User: Which surface of this BPL/LPL catalytic domain-containing protein from Flavobacteriales does my minibinder cover?

Target: MPPASSPIKHIKFSELPSTQAWAHANSAQWNPVGWTAITAGAQTEGRGSGGTHWADIPHSSLLMTLVSPALKWTASYVFVRHAQASLTVAEWLESRGYAVQLKWPNDLYLNGQKLGGFLTEAYWQGGTCTRWFLGIGINVTQAPEGCAWLQGLELDGMAEQLAALLASHLESPVGSDVLDRYASKLLGWRQLNRFRDRSTGETFAATPKFLSPDGRLGIQLEHGSVRWVGHKELEWLVG

Starting binder: MSEEDRREFYRRLRAFLPFLSEKYGVELEFMSENTVRIRRPGDKKFAEFQWADNFQLEDLEEIMEDVELAIRLYLKRFR

Expert: It covers the target's strand from Lys9 to Phe13, the flanking loops, and a helix bearing Trp22 and Asn26. The binder's third strand pairs with that strand, while its second helix lies against the target's Lys9, Phe13, Trp22 and Asn26. All structures and binding effects here are model predictions, so experiments might disagree.

User: Does D43S+E48D damage binding?

Expert: It doesn't; predicted binding improves greatly. Binder position 43 makes no steady contact either way, and Asp48 keeps its backbone hydrogen bond to target Lys12. Elsewhere, binder Lys45 and Leu73 gain packing on target Glu15 and Ile11, and binder Gln50 hydrogen-bonds to target Glu160. The binder may seat better, though neither edit can be credited alone. This becomes the parent sequence.

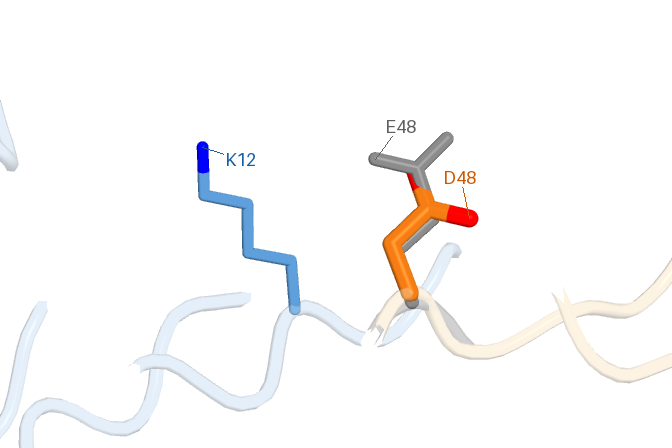
E48D beside target Lys12, with the old side chain gray, the new one orange and target residues blue. Throughout, dashed lines are the polar contacts of just the one model drawn; a bond that most other predictions lack is treated as absent in the text.

User: Is A47V+L73I deleterious?

Expert: Yes, severely so in the prediction, which finds no reliable pose. In the parent sequence, Ala47 rests on target Phe13, and Leu73 nestles among target Ile11, Trp22, Asn26 and Trp30. Both replacements branch near the backbone and may fit these spaces poorly.

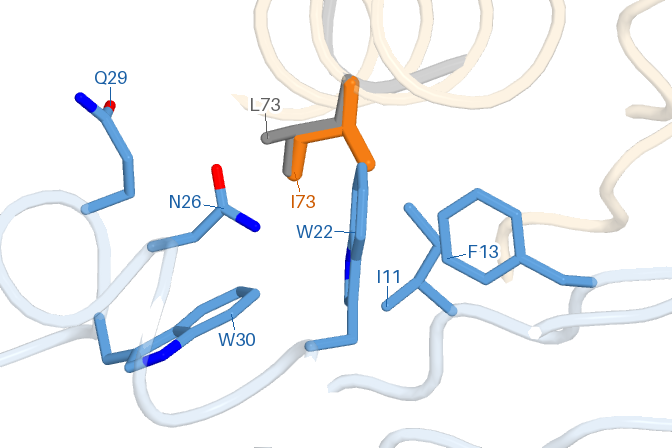
L73I overlaid on the parent pose, near target Ile11, Trp22, Asn26 and Trp30.

User: Would you expect L73K+R77K to help engagement?

Expert: No, it should hinder it greatly, and the mutant's placement is uncertain. Binder Arg77 normally packs against target Phe13, Leu16, Pro17 and Trp22 and salt-bridges to Glu15. Lysine preserves that charge, but at 73 it brings charge into a largely hydrophobic site, plausibly the costlier change.

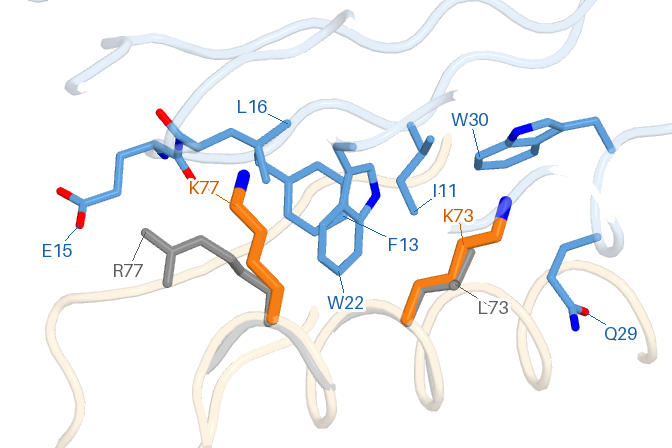
L73K+R77K overlaid on the parent pose, near target Ile11, Phe13, Glu15 and Trp22.

User: Does K76H+R77I make a better or worse binder?

Expert: A much worse one, computationally. Binder Lys76 packs on target Trp22 and hydrogen-bonds to Asn26, which the shorter histidine only grazes. Ile77 retains target Phe13, Leu16 and Trp22 but loses Pro17 and the Glu15 salt bridge. The binder's Gln50 bond to target Glu160 and Leu73 contact with target Ile11 also disappear, suggesting looser seating.

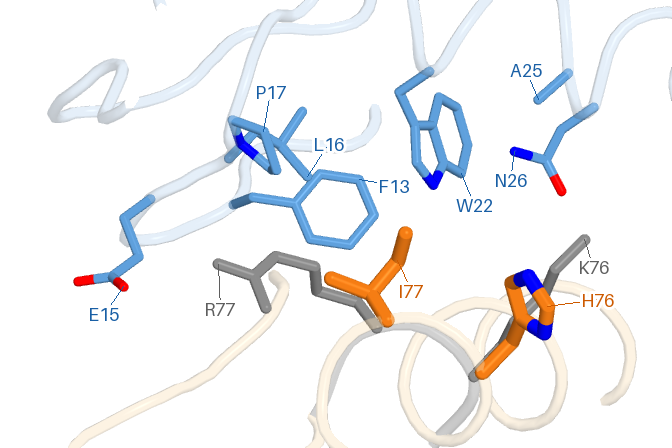
K76H+R77I near target Phe13, Glu15, Trp22 and Asn26.

User: Assess whether F46T+D66Y damages binding.

Expert: It does; predicted binding suffers badly, with no convincing complex. Binder Phe46 ordinarily packs on target Ser14 and bonds to it through the backbone, while Asp66 salt-bridges to target Lys9. Threonine offers less packing surface and tyrosine lacks the charge, so either could be responsible.

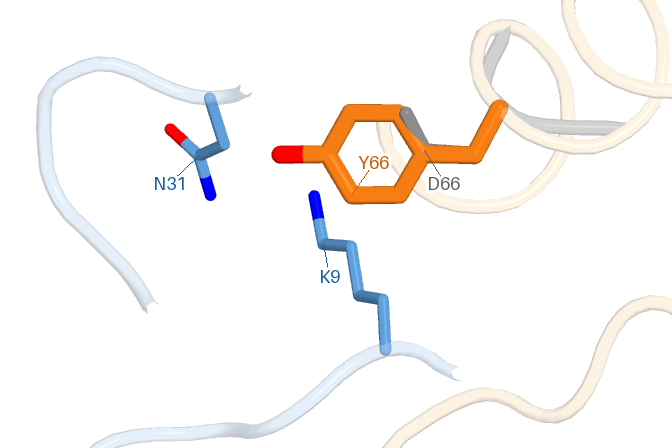
D66Y overlaid on the parent pose, near target Lys9 and Asn31.

User: Is Y10V+F16H deleterious?

Expert: Yes, strongly, according to the model. Neither position in the binder's first helix steadily touches the target, before or after. Yet binder Leu73 loses target Ile11, and binder Lys76 loses target Trp22. Altered packing within the binder might shift its second helix.

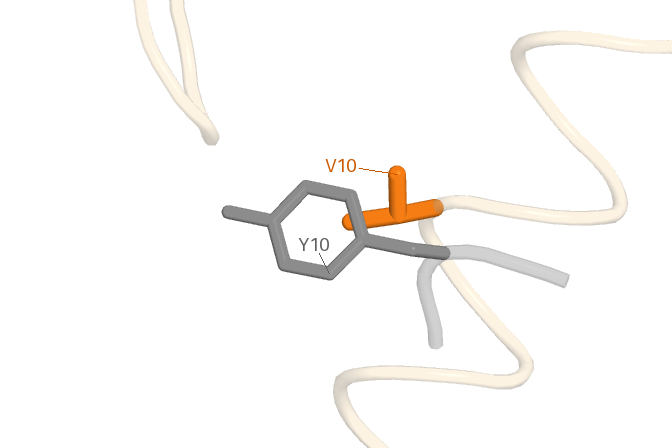
Y10V, with no target residue close enough to draw.

User: Should K76Y+F78Y help the binder engage?

Expert: No, it is expected to hinder engagement sharply, leaving no trustworthy pose. Tyrosine at 76 replaces the flexible lysine that reaches target Trp22 and Asn26 with a rigid ring. At 78, it merely adds a hydroxyl to the loop phenylalanine lying on target Phe13 and Glu15.

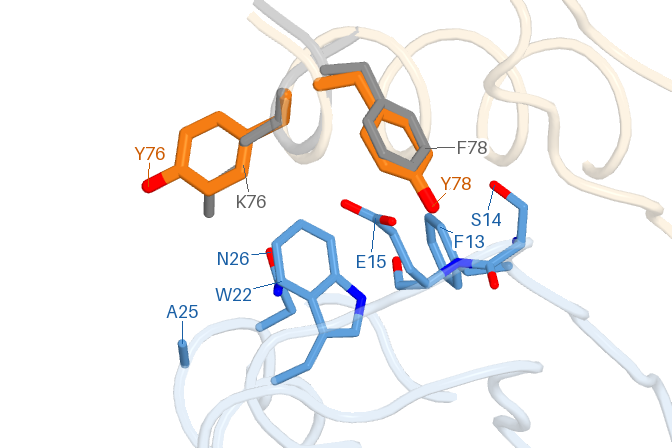
K76Y+F78Y overlaid on the parent pose, near target Phe13, Glu15, Trp22 and Asn26.

User: Is K76Y+F78I a better or worse binder?

Expert: Far worse in the prediction, again without a dependable pose. Isoleucine removes the ring that meets target Phe13 and Glu15. The shared K76Y is a suspect in both mutants, but is never tested alone.

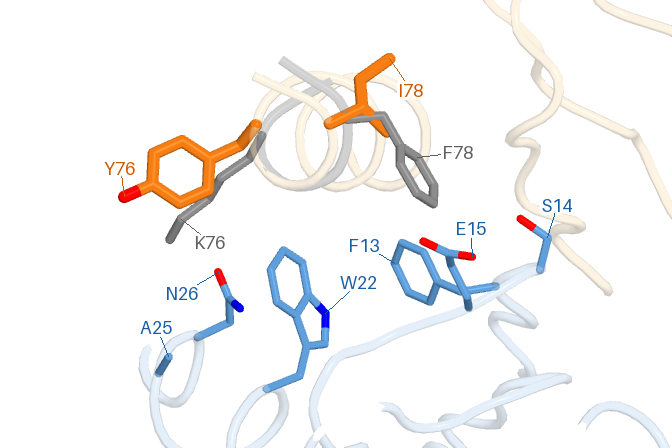
K76Y+F78I overlaid on the parent pose, near target Phe13, Glu15, Trp22 and Asn26.

User: Does L69I+K76R damage binding?

Expert: It does; modelled binding falls steeply, and no clear placement emerges. Binder Leu69 normally packs on target Gln29, and Lys76 bonds to target Asn26. Both edits preserve chemical character, so shape may matter along this helix.

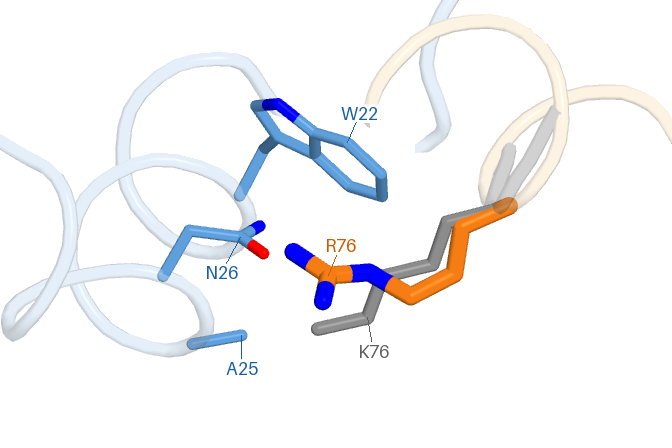
K76R overlaid on the parent pose, near target Trp22, Ala25 and Asn26.

User: Is F16H+R77A deleterious?

Expert: No, it is predicted to be advantageous. Binder position 16 remains out of steady contact. Ala77 gives up target Leu16, Pro17 and the Glu15 salt bridge but still packs on Phe13 and Trp22. A small, helix-favoring residue may suit those rings, although His16 could contribute. This mutant is the new parent sequence.

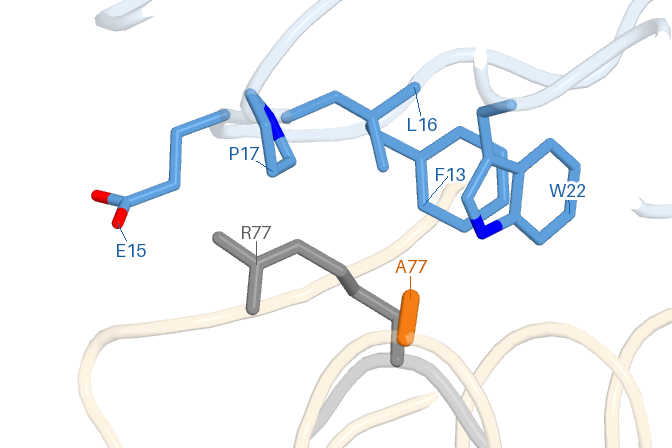
R77A near target Phe13, Glu15, Leu16, Pro17 and Trp22.

User: Would you expect Q50S+D66Q to help?

Expert: No, it should hinder engagement. Binder Ser50 keeps the backbone bond to target His10 but loses glutamine's packing there. Gln66 touches target Lys9 without the salt bridge. Binder Phe49 also loses target Lys9, and new packing of binder Ala47 on target Ile11 apparently cannot compensate.

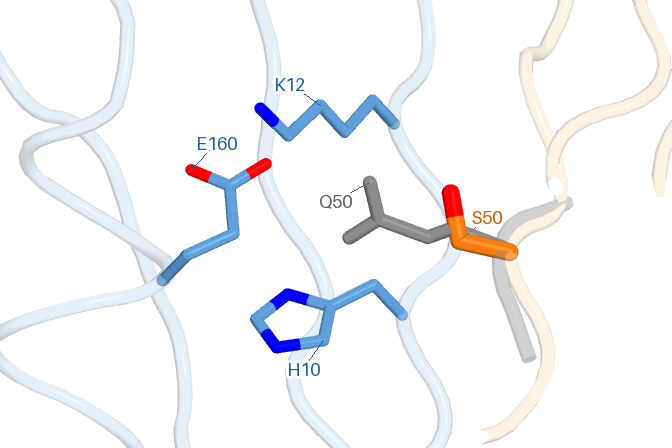
Q50S near target His10, Lys12 and Glu160.

User: Does F46L+L69F give a better or worse binder?

Expert: A worse one, by prediction. Binder Leu46 preserves the packing and hydrogen bonds with target Ser14, while Phe69 keeps target Gln29 and adds Trp30. The contacts don't explain the decline.

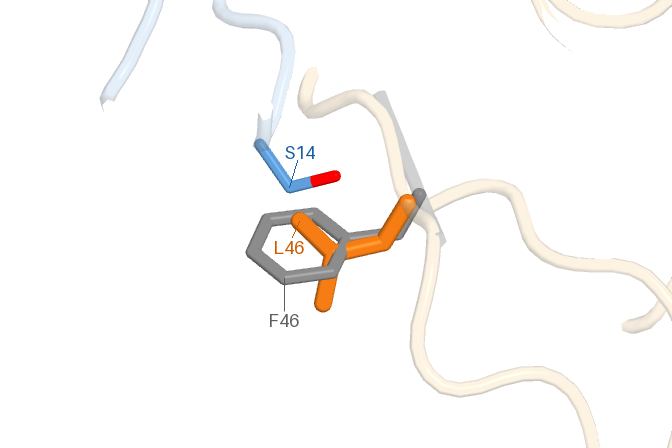
F46L beside target Ser14.

User: Assess whether A52I+F78Y damages binding.

Expert: It doesn't; computed binding is about stable. Binder Ile52 packs on target Pro7 as alanine does. Tyr78 keeps target Phe13 and Glu15 and adds a hydrogen bond to the latter's backbone. This tolerance points further toward K76Y as the earlier problem. The parent sequence stays.

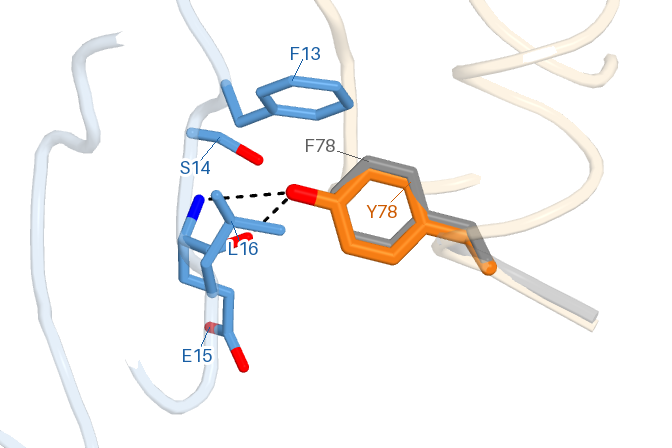
F78Y near target Phe13, Ser14, Glu15 and Leu16.

User: Is D48E+D53E deleterious?

Expert: No, it is predicted to be neutral, so the parent sequence stands. Binder position 53 has no steady contact either way, and either acid at 48 bonds to target Lys12 through the backbone. Restoring glutamate so harmlessly suggests E48D alone may not explain the first mutant's gain.

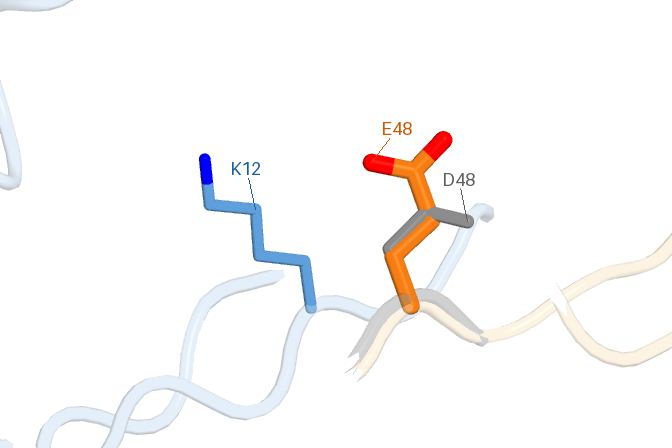
D48E beside target Lys12.

User: Should D48L+F78I help engagement?

Expert: No, it is expected to hinder it. Binder Leu48 keeps the backbone bond and adds packing on target Lys12, but removes a negative charge beside it. Ile78 loses target Phe13 and Glu15, and binder Lys45 stops packing on that glutamate. Losing the ring plausibly loosens this end.

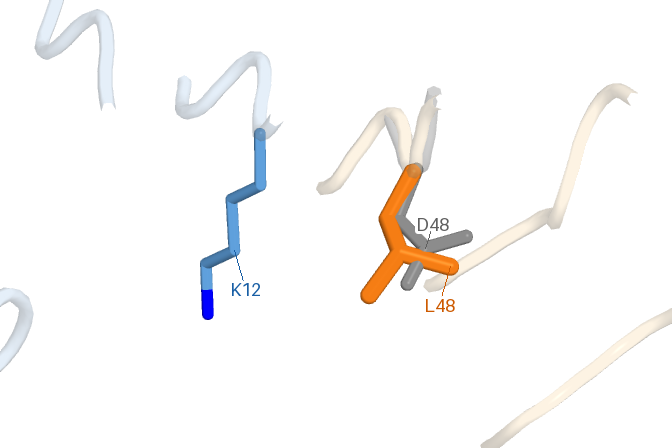
D48L beside target Lys12.

User: Is L73F+F78M a better or worse binder?

Expert: Much worse, as modelled. Binder Phe73 still touches target Ile11, Trp22, Asn26 and Trp30, and Met78 retains target Phe13 and Glu15. However, binder Leu69 loses target Gln29, perhaps because the larger ring at 73 props the helix away.

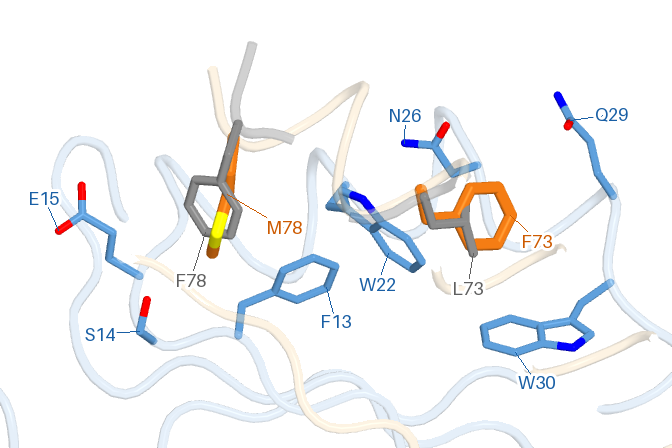
L73F+F78M near target Phe13, Glu15, Trp22, Gln29 and Trp30.

User: Does L73F+F78Q damage binding?

Expert: It does; predicted binding suffers heavily. Binder Phe73 keeps leucine's partners, but Leu69 again loses target Gln29, implicating the shared L73F without isolating it. Polar Gln78 makes no steady contact, and binder Lys45 loses its packing on target Glu15.

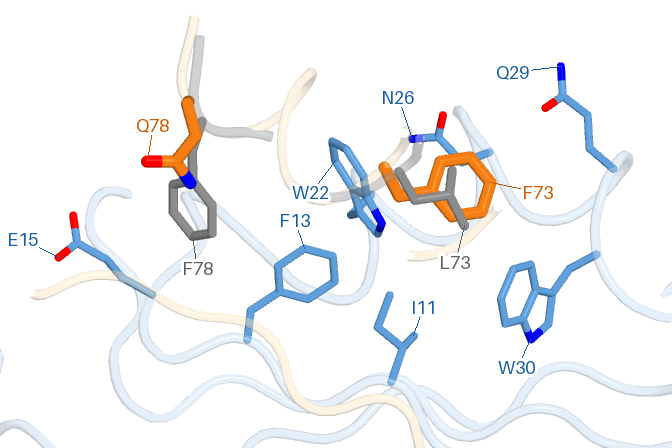
L73F+F78Q near target Ile11, Phe13, Glu15, Trp22 and Gln29.

User: Which design is best overall?

Expert: The one carrying F16H+D43S+E48D+R77A, predicted to bind far better than the start through a confidently modelled interface.

Its sequence: MSEEDRREFYRRLRAHLPFLSEKYGVELEFMSENTVRIRRPGSKKFADFQWADNFQLEDLEEIMEDVELAIRLYLKAFR

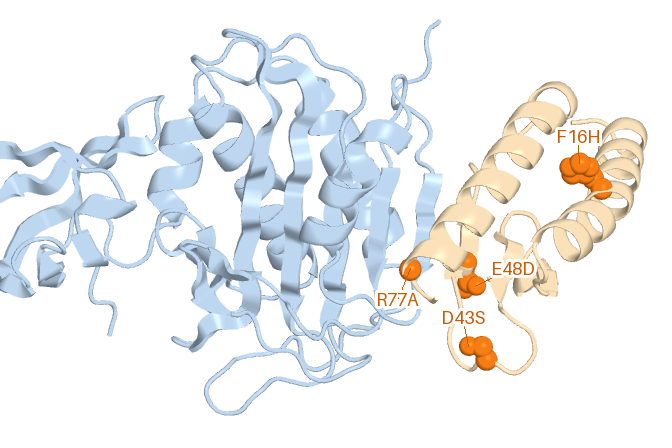
The final complex, with the target pale blue, the binder pale orange and side chains changed from the start as orange spheres.

User: What does this target want from a binder?

Expert: The predictions favor backbone pairing of binder positions 46, 48 and 50 with target Ser14, Lys12 and His10. The best design supports this with phenylalanine at 46, alanine at 47, an acid at 48 and glutamine at 50. Its Lys45 salt-bridges to target Glu15, and its Glu62 and Asp66 to target Lys9.

Along the binder's second helix, they favor leucine at 69 against target Gln29, leucine at 73 among target Ile11, Trp22 and Trp30, and lysine at 76 reaching target Asn26. Alanine suffices at 77, followed by phenylalanine or tyrosine at 78 over target Phe13 and Glu15.

Since every edit comes paired, individual effects remain inferences. Still, the predictions argue against charge, extra bulk or branching near the backbone at 73, replacing Lys76, neutralizing Asp66 and removing the ring at 78.